Q: What surface does this antibody Fv cover on its target, a Hymenobacter STAS domain-containing protein?

Target: MLTVYCDQLPNSYLLILASERQATDPHALARALGRAGRSGKTSVWVDCSLLALADATPDTGLLLRAYHEAFAARGIEMVVAHASPELRQCLVGPRSKPGPALVDSLVDASNFKLLPALE

Starting design: VH: QVQLQQSGADLVRPGASVKLSCTASGFTFTSYEMHWVKQRPEQGLEWIGRITPRNGDTKYAPKFQDKATLTADTSSNTAYLQLSSLTSEDTAVYYCGRGYFFDSWGQGTTLTVSS VL: DIVMTQSQKLMSTSVGDRVSITCKASQIIEIHVAWYQQKPGQSPKPLIYLLNNRHTGVPDRFTGSGSGTDFTLTINNVQSDDLADYFCLQTYSSTYTFGAGTKLELK

The two are predicted to dock like this:
Amino acid sequence: MLTVYCDQLPNSYLLILASERQATDPHALARALGRAGRSGKTSVWVDCSLLALADATPDTGLLLRAYHEAFAARGIEMVVAHASPELRQCLVGPRSKPGPALVDSLVDASNFKLLPALE
Amino acid sequence: QVQLQQSGADLVRPGASVKLSCTASGFTFTSYEMHWVKQRPEQGLEWIGRITPRNGDTKYAPKFQDKATLTADTSSNTAYLQLSSLTSEDTAVYYCGRGYFFDSWGQGTTLTVSS
Amino acid sequence: DIVMTQSQKLMSTSVGDRVSITCKASQIIEIHVAWYQQKPGQSPKPLIYLLNNRHTGVPDRFTGSGSGTDFTLTINNVQSDDLADYFCLQTYSSTYTFGAGTKLELK
């Protein structure tokens, strides 16, 4: 099952997705995304490096995409690091509605810039 | 291709127990939670609970805590709803549903509890 | 438990109209609302998940909107095939709850 660890960085809200056998709450990610959206940060970083393939389910991808769209409407970017190939496939959106930024590491996330929402 | 096939209609007496089944095909069963829903005419849809087939973890609505038992068999891709101490209030259609978002529903099983 | 209230039990409309079906949550549930369509003798059909995301195969004339506690399913250009019961669902809590439903019929 999936557990979410949170940390606040100067401009980003960090979520670390981890696979843990004692985890029993399927809503942990949804609640953490809600907290991230209320944090006042301009970006949300999602680190999947501790996420086992078995916990990178299609529902996880759908939830991340939905929050990406909600965040983008408010000028908040989402960056996902270390996504497995299976999770990346769930996160890629159509050309008219792109998914969150996918990077190999959080160092690459620090170079990401916000989409121009006012143009 | 995604299919949830539920067991056939059942007629049972008050006080008995029944075990309804929902067999999954066309997807990886252990990647999804399985949910159960009760529907009576004029009562709408009532969420009974969910099971996580990979580890057997369950959550029940308070109303069904002492009525329903959810189990799953990953070798047969089948989720089960057991109902105990049946009364006429248990006469309903029961649905299984796939995943956090209920993106696929079984065809429903009609249970009739009658003396 | 989070109560989902669909205050409109029955709505009458005409083909081609725009219809808005509402659902109110008893607490903030953010984007965690879903919508289902059910026709007599059939299983519920998923329409919308997480506020405004259409399930595969759902026509563009179905849209979801709202915020926090107040949610709307909008059906543009109503077709006769859209006559059904519509239910909202909250998935915010680990204990899911449905609205009581709204029946859509033709005038």
């Amino acid at each position: 099952m999936l557990t979410v660890y949170c940390d606040q960085l100067p401009n980003s809200y960090l979520l670390i997705l981890a696979s843990e056998r004692q985890a029993t709450d399927p809503h942990a990610l949804a609640r953490a995304l809600g907290r991230a959206g209320r944090s006042g940060k301009t970006s949300v970083w999602v680190d999947c490096s501790l996420l086992a393939l078995a916990d990178a389910t299609p529902d996880t991808g759908l939830l991340l995409r939905a929050y990406h769209e909600a965040f983008a409407a408010r000028g908040i970017e989402m960056v996902v690091a270390h996504a497995s190939p299976e999770l990346r496939q769930c996160l890629v959106g159509p050309r008219s509605k792109p998914g969150p930024a996918l990077v190999d590491s959080l160092v690459d996330a620090s170079n990401f810039k916000l989409l121009p929402a006012l143009e | 291709q995604v299919q949830l096939q539920q067991s056939g209609a059942d007629l049972v007496r008050p006080g008995a127990s029944v075990k309804l089944s929902c067999t999954a095909s066309g997807f990886t069963f252990t990647s999804y939670e399985m949910h159960w829903v009760k529907q009576r005419p004029e009562q709408g849809l009532e969420w009974i609970g969910r099971i996580t087939p990979r580890n057997g973890d369950t959550k029940y609505a308070p109303k069904f805590q002492d009525k329903a038992t959810l189990t799953a068999d990953t070798s047969s891709n089948t989720a089960y709803l057991q109902l105990s101490s049946l009364t006429s209030e248990d006469t309903a259609v029961y649905y299984c549903g796939r995943g956090y978002f209920f993106d696929s529903w079984g065809q429903g099983t009609t249970l009739t509890v009658s003396s | 438990d989070i109560v989902m209230t669909q205050s409109q039990k029955l709505m009458s409309t005409s083909v081609g109209d725009r219809v808005s079906i509402t659902c109110k949550a008893s607490q903030i549930i953010e984007i965690h609302v879903a919508w289902y369509q059910q026709k007599p003798g059939q299983s519920p059909k998923p329409l919308i998940y997480l506020l405004n995301n259409r399930h595969t195969g759902v026509p563009d004339r179905f849209t979801g909107s709202g915020s926090g506690t107040d949610f709307t399913l909008t059906i543009n250009n109503v077709q006769s095939d859209d006559l059904a019961d519509y239910f909202c669902l909250q998935t915010y809590s680990s204990t899911y709850t449905f609205g009581a439903g709204t029946k859509l019929e033709l005038k």

A: It covers a loop around Pro26 and His27, and helical surface bearing Arg38, Asp55, Asp59 and a hydrophobic patch from Leu62 to Tyr67. H: and L: mark the binder's heavy and light chains, each numbered sequentially; unprefixed residues are the target's. All structures and binding effects are model predictions, not measurements.

Q: The first trial changes H:glutamate 33 to leucine, against Pro26. Is binding diminished?

A: No, it is predicted to improve, making this the working design. Leucine keeps the contact and probably suits the nonpolar proline ring better than a charge does.

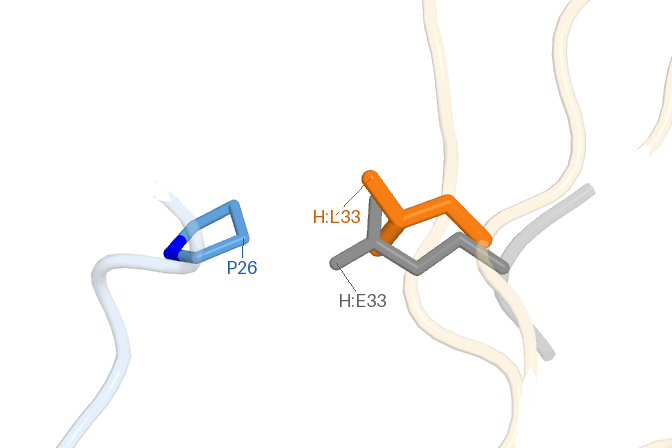
H:glutamate 33 to leucine beside Pro26, with the old side chain gray, the new orange and the target blue. These views use one predicted model apiece and draw its polar contacts as dashes; a bond that most other predictions lack is treated as absent in the text.

Q: Take H:arginine 50 to lysine, H:arginine 54 to lysine, H:phenylalanine 101 to isoleucine and L:tyrosine 49 to leucine. The arginines meet Pro26 and Asp55 respectively, and both rings meet Leu62. Tell me whether binding is affected.

A: It seems so: predicted binding weakens greatly. H:Lys50 hydrogen-bonds to His27, but H:Lys54 loses the Asp55 salt bridge and H:Ile101 loses Leu63. Either loss could contribute.

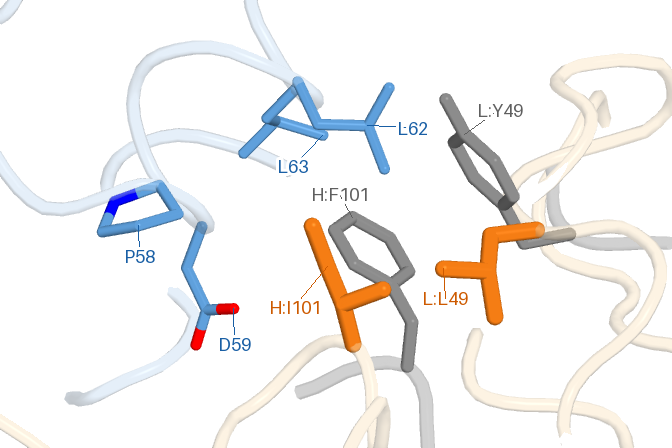
H:phenylalanine 101 to isoleucine and L:tyrosine 49 to leucine, near Leu62 and Leu63.

Q: Should affinity rise with H:arginine 50 to glycine, H:arginine 54 to tyrosine and H:phenylalanine 101 to histidine at those same sites, plus L:isoleucine 31 to phenylalanine against Tyr67?

A: No, a large decrease is expected. The binder cannot be placed reliably, so contacts offer no explanation.

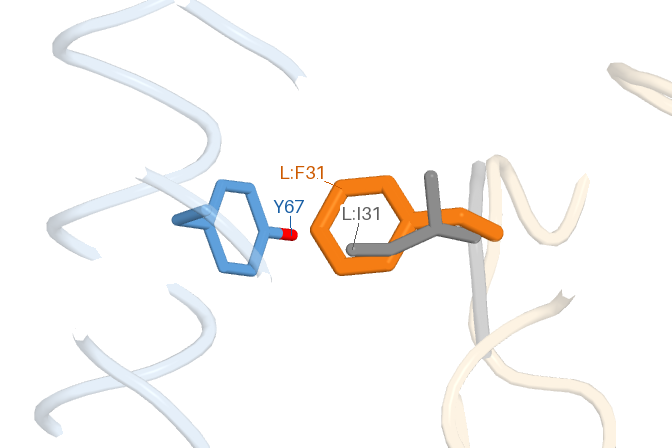
L:isoleucine 31 to phenylalanine beside Tyr67, overlaid on the earlier pose.

Q: Around Asp59, suppose we change H:glycine 99 to lysine, H:tyrosine 100 to phenylalanine and H:phenylalanine 101 to valine, plus L:leucine 50 to lysine against Leu63 and Ala66. Does the binder hold differently?

A: Yes, its modelled hold is far weaker, with no dependable pose. Putting a charge on the hydrophobic patch is one possible cause.

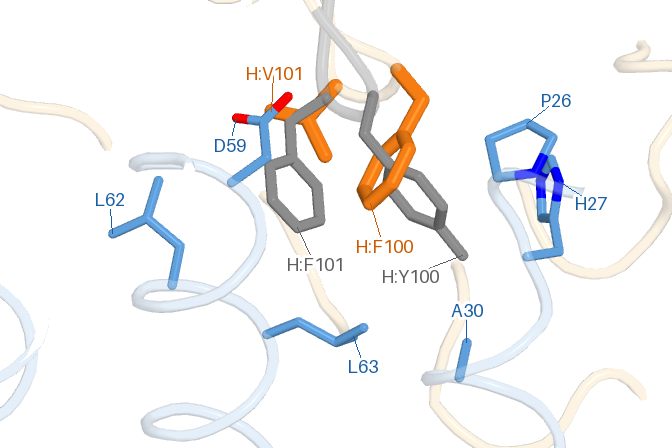
H:tyrosine 100 to phenylalanine and H:phenylalanine 101 to valine near Asp59, overlaid on the earlier pose.

Q: L:Glu30 pairs with Arg38 and hydrogen-bonds to Tyr67; L:Asn53 grazes Ala66 and Glu69. Do L:glutamate 30 to asparagine and L:asparagine 53 to isoleucine diminish binding?

A: Yes, sharply, in the prediction. The pose is uncertain, though Arg38 losing its acidic partner may matter.

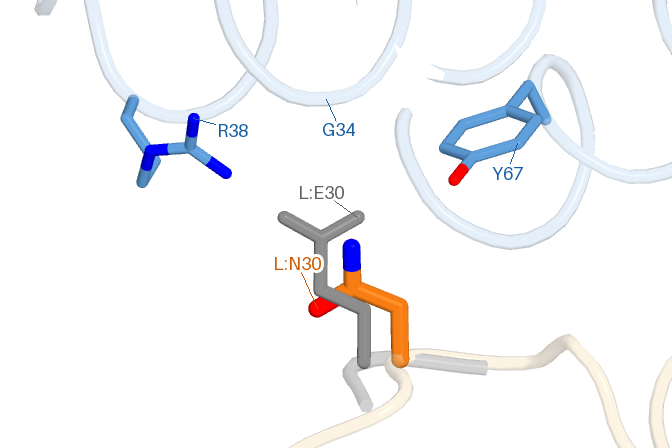
L:glutamate 30 to asparagine, near Arg38 and Tyr67.

Q: Tell me whether H:serine 31 to aspartate, at the edge of Thr57, affects binding.

A: It seems to: computed binding weakens. Aspartate rests more fully against Thr57, which doesn't explain the decline.

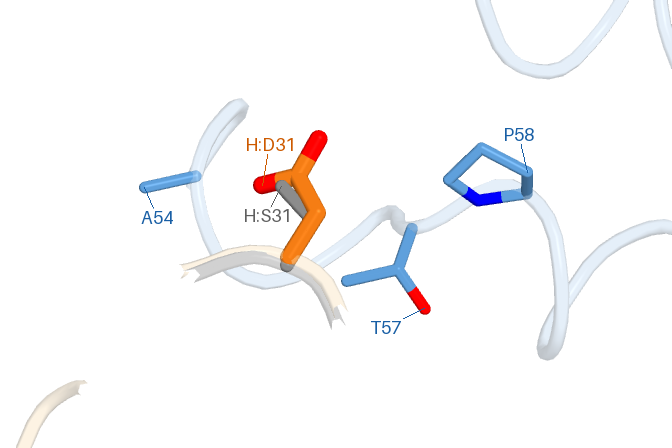
H:serine 31 to aspartate, near Thr57 and Pro58.

Q: Is higher affinity expected from H:tyrosine 32 to glutamine (on Pro58 and Asp59), H:arginine 50 to proline (on Pro26), L:leucine 50 to isoleucine (on Leu63 and Ala66) and L:serine 93 to glycine (brushing His27)?

A: No, a steep drop is expected, and no clear pose emerges. Proline might distort the binder's backbone, but no replacement is isolated.

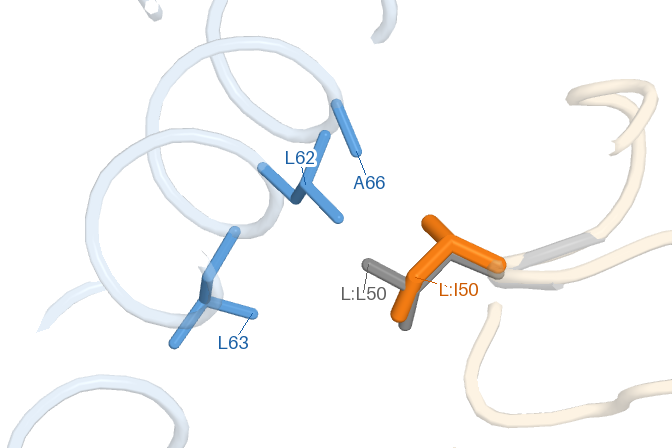
L:leucine 50 to isoleucine near Leu63 and Ala66, overlaid on the earlier pose.

Q: Does the hold change with H:serine 31 to aspartate (by Thr57), H:aspartate 57 to asparagine (on Thr24), H:glycine 99 to serine (by Asp59) and H:tyrosine 100 to leucine (on His27 and Asp59)?

A: Yes, it is predicted to hold better, and all four enter the working design. H:Leu100 adds Pro26 and keeps the backbone hydrogen bond to Asp59, while H:Asp31 reaches Pro58. Since that aspartate is unfavorable alone, its companions probably offset it or alter its fit.

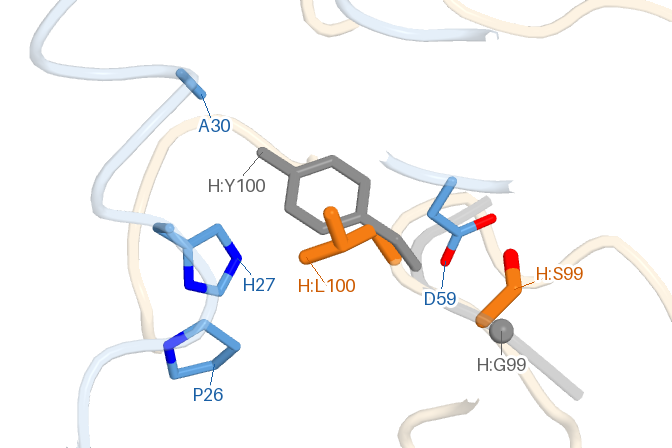
H:tyrosine 100 to leucine and H:glycine 99 to serine, near Pro26, His27 and Asp59.

Q: Is binding diminished by H:tyrosine 32 to proline (on Pro58 and Asp59), H:leucine 33 to isoleucine (on Pro26), H:asparagine 57 to glutamine (on Thr24) and L:serine 93 to phenylalanine (by His27)?

A: Yes, predicted binding is much diminished. H:Pro32 makes no lasting contact while the others keep theirs, so losing the ring is a likely cause.

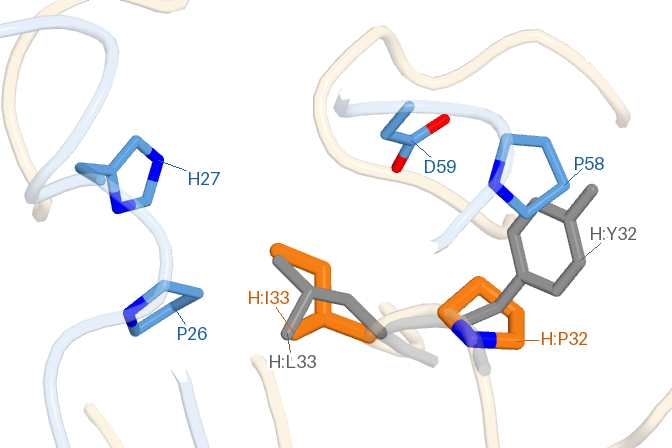
H:leucine 33 to isoleucine and H:tyrosine 32 to proline, near Pro26, Pro58 and Asp59.

Q: L:His32 hydrogen-bonds to Tyr67, and L:Ser94 skims His27. Tell me whether L:histidine 32 to aspartate with L:serine 94 to glutamate affects binding.

A: It seems to: modelled binding improves, and both join the working design. L:Asp32 keeps the Tyr67 bond, and L:Glu94 lies against Asp25 despite their like charges. The acids may suit nearby Arg31 and Arg38, and a new bond from H:Arg50 to Thr24's backbone may help.

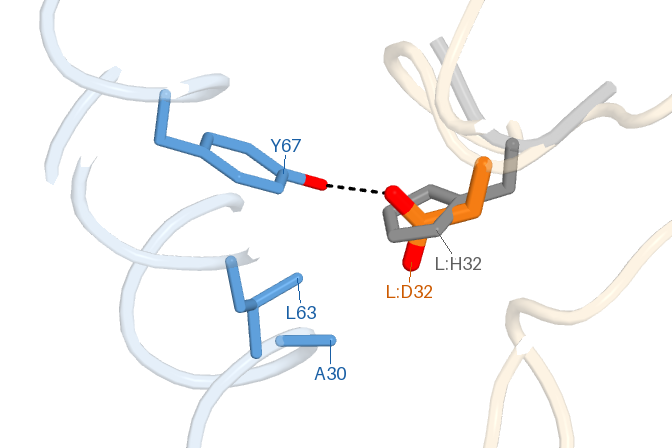
L:histidine 32 to aspartate, near Ala30 and Tyr67.

Q: Should affinity increase with L:isoleucine 31 to valine (on Ala66, Tyr67 and Ala70) and L:glutamate 94 to arginine (on Asp25)?

A: No, a large decrease is expected. Valine loses both alanines, and arginine forms a salt bridge with Asp25 but approaches Arg31. Lost packing and repulsion plausibly outweigh the bridge.

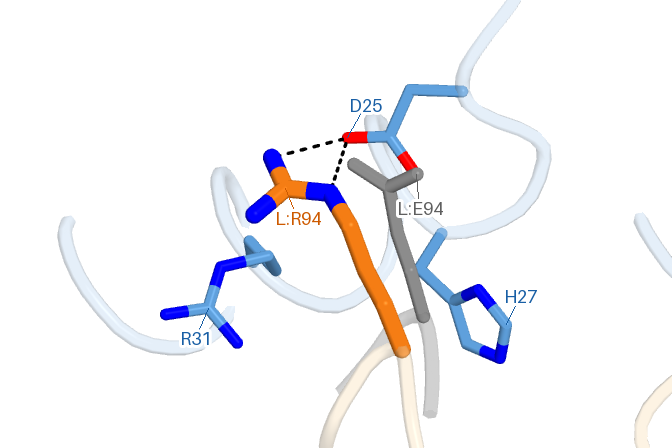
L:glutamate 94 to arginine, near Asp25 and Arg31.

Q: If we change L:tyrosine 92 to histidine (on Arg31) and L:tyrosine 96 to lysine (on His27), does the binder hold differently?

A: Yes, its predicted hold loosens. Histidine only grazes Arg31, and lysine retains the His27 hydrogen bond without the packing, suggesting that bulk matters here.

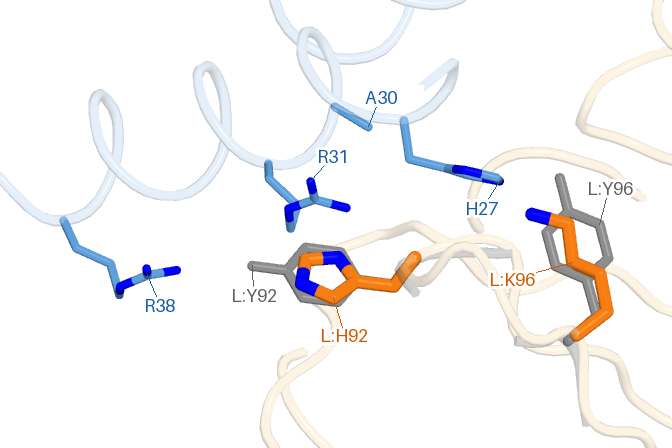
L:tyrosine 92 to histidine and L:tyrosine 96 to lysine, near His27 and Arg31.

Q: Is binding diminished by H:serine 99 to aspartate (by Asp59) with L:glutamate 30 to tryptophan (on Gly34, Arg38 and Tyr67)?

A: Yes, severely, the model predicts, leaving no trustworthy pose. An acid beside Asp59 may be repelled, and tryptophan cannot form the Arg38 salt bridge.

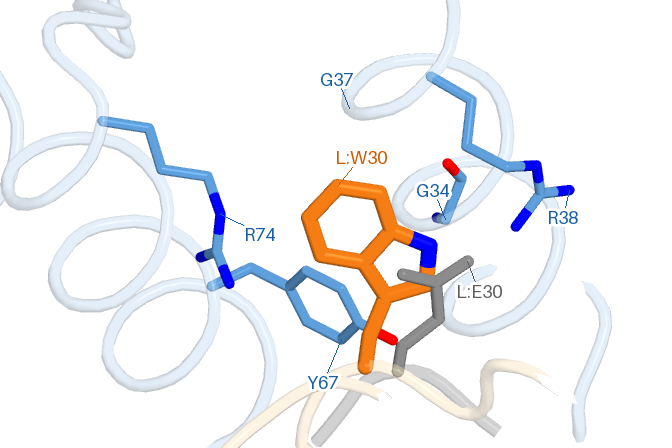
L:glutamate 30 to tryptophan, near Gly34, Arg38 and Tyr67.

Q: Tell me whether H:arginine 50 to phenylalanine (on Thr24 and Pro26) with L:glutamate 30 to threonine (paired with Arg38) affects binding.

A: It seems to: computed binding weakens greatly. Phenylalanine meets Pro26 and His27, and threonine bonds to Tyr67, but these apparently cannot replace the Thr24 bond and Arg38 bridge.

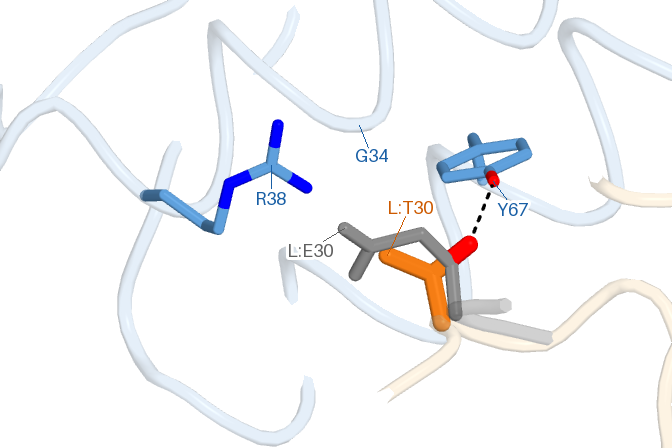
L:glutamate 30 to threonine, near Arg38 and Tyr67.

Q: Is affinity expected to rise with L:glutamate 30 to aspartate (paired with Arg38), L:leucine 51 to alanine (without stable contact), L:tyrosine 92 to leucine (on Arg31) and L:serine 93 to aspartate (by His27)?

A: Yes, an increase is expected, and the working design takes all four. L:Asp30 keeps the bridge and L:Leu92 adds Ala30, while L:Ile28 reaches Arg38 and H:Leu100 reaches Leu63. Shorter side chains may allow a closer fit, though none can be singled out.

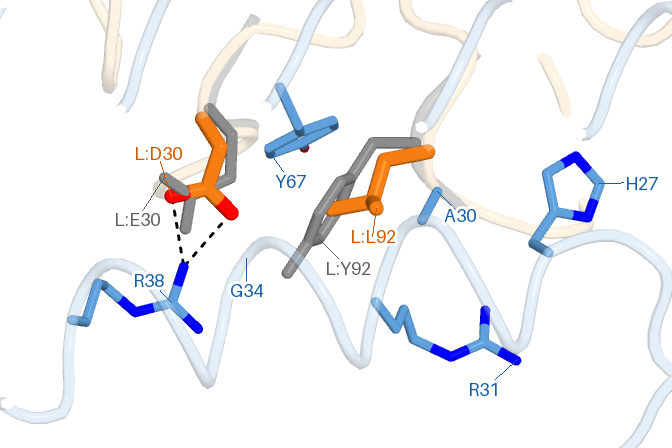
L:glutamate 30 to aspartate and L:tyrosine 92 to leucine, near Ala30, Arg31 and Arg38.

Q: Does the hold change with L:aspartate 30 to glutamate (on Gly34, Arg38 and Tyr67), L:leucine 50 to valine (on Leu63 and Ala66), L:threonine 91 to serine (by His27) and L:glutamate 94 to arginine (on Asp25)?

A: Yes, the modelled hold is far weaker. The Arg38 bridge survives, but L:Glu30 loses Tyr67, L:Val50 loses Leu63 and L:Arg94 nears Arg31. Thinner packing and repulsion are again plausible causes.

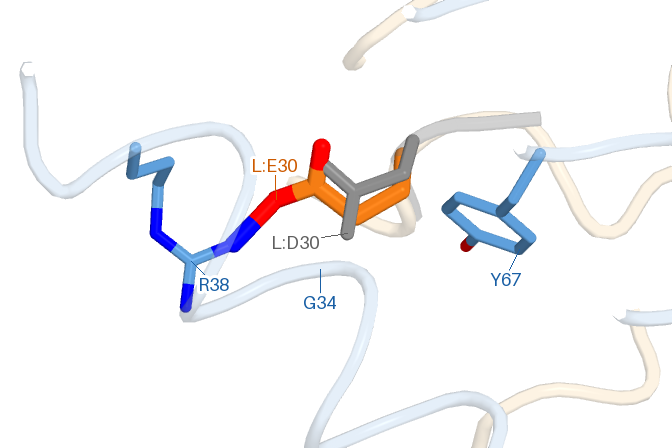
L:aspartate 30 to glutamate, near Gly34, Arg38 and Tyr67.

Q: Does H:tyrosine 32 to phenylalanine, against Pro58 and Asp59, diminish binding?

A: No, predicted binding is about the same, and the working design keeps tyrosine. Both contacts persist, suggesting the hydroxyl contributes little.

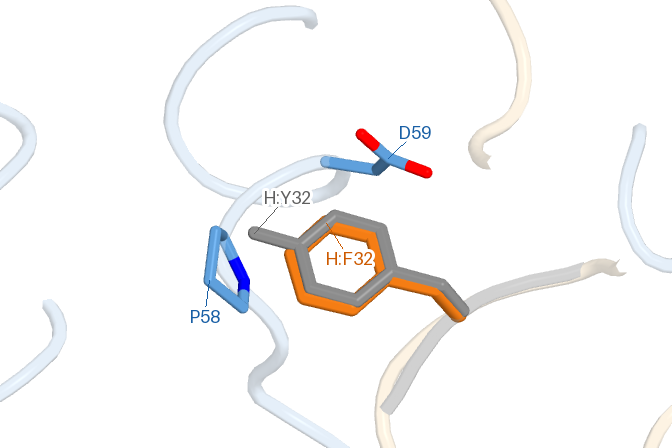
H:tyrosine 32 to phenylalanine, beside Pro58 and Asp59.

Q: Which design is best overall?

A: The current working design, predicted to bind far better than the start, with a confidently modelled interface. It carries H:Asp31, H:Leu33, H:Asn57, H:Ser99, H:Leu100, L:Asp30, L:Asp32, L:Ala51, L:Leu92, L:Asp93 and L:Glu94.

Final design: VH: QVQLQQSGADLVRPGASVKLSCTASGFTFTDYLMHWVKQRPEQGLEWIGRITPRNGNTKYAPKFQDKATLTADTSSNTAYLQLSSLTSEDTAVYYCGRSLFFDSWGQGTTLTVSS VL: DIVMTQSQKLMSTSVGDRVSITCKASQIIDIDVAWYQQKPGQSPKPLIYLANNRHTGVPDRFTGSGSGTDFTLTINNVQSDDLADYFCLQTLDETYTFGAGTKLELK

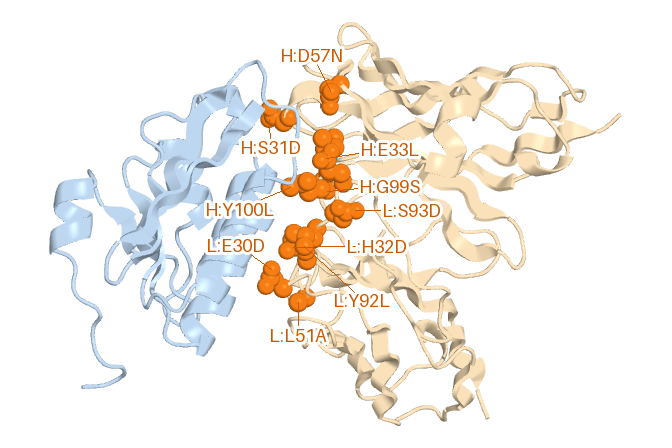
The final complex, target pale blue and binder pale orange, with replaced side chains as orange spheres.

Q: What does this target want from a binder?

A: The predictions favor nonpolar packing flanked by matched charges. For packing, that means H:Leu33 and H:Leu100 on Pro26, an aromatic ring at H:32 on Pro58, L:Tyr96 on His27, L:Leu92 on Ala30 and Arg31, and H:Phe101, L:Leu50 and L:Ile31 along the helix from Leu62 to Ala70. For polar contacts, they favor an acid at L:30 facing Arg38, a hydrogen-bonding partner for Tyr67 at L:32, H:Arg54 facing Asp55 and H:Arg50 reaching Thr24.

They disfavor trimming the side chains on that helix, proline at H:32, charge at H:99 and arginine at L:94. Most of these preferences come from combined replacements, so they are less certain than the isolated gain from H:Leu33.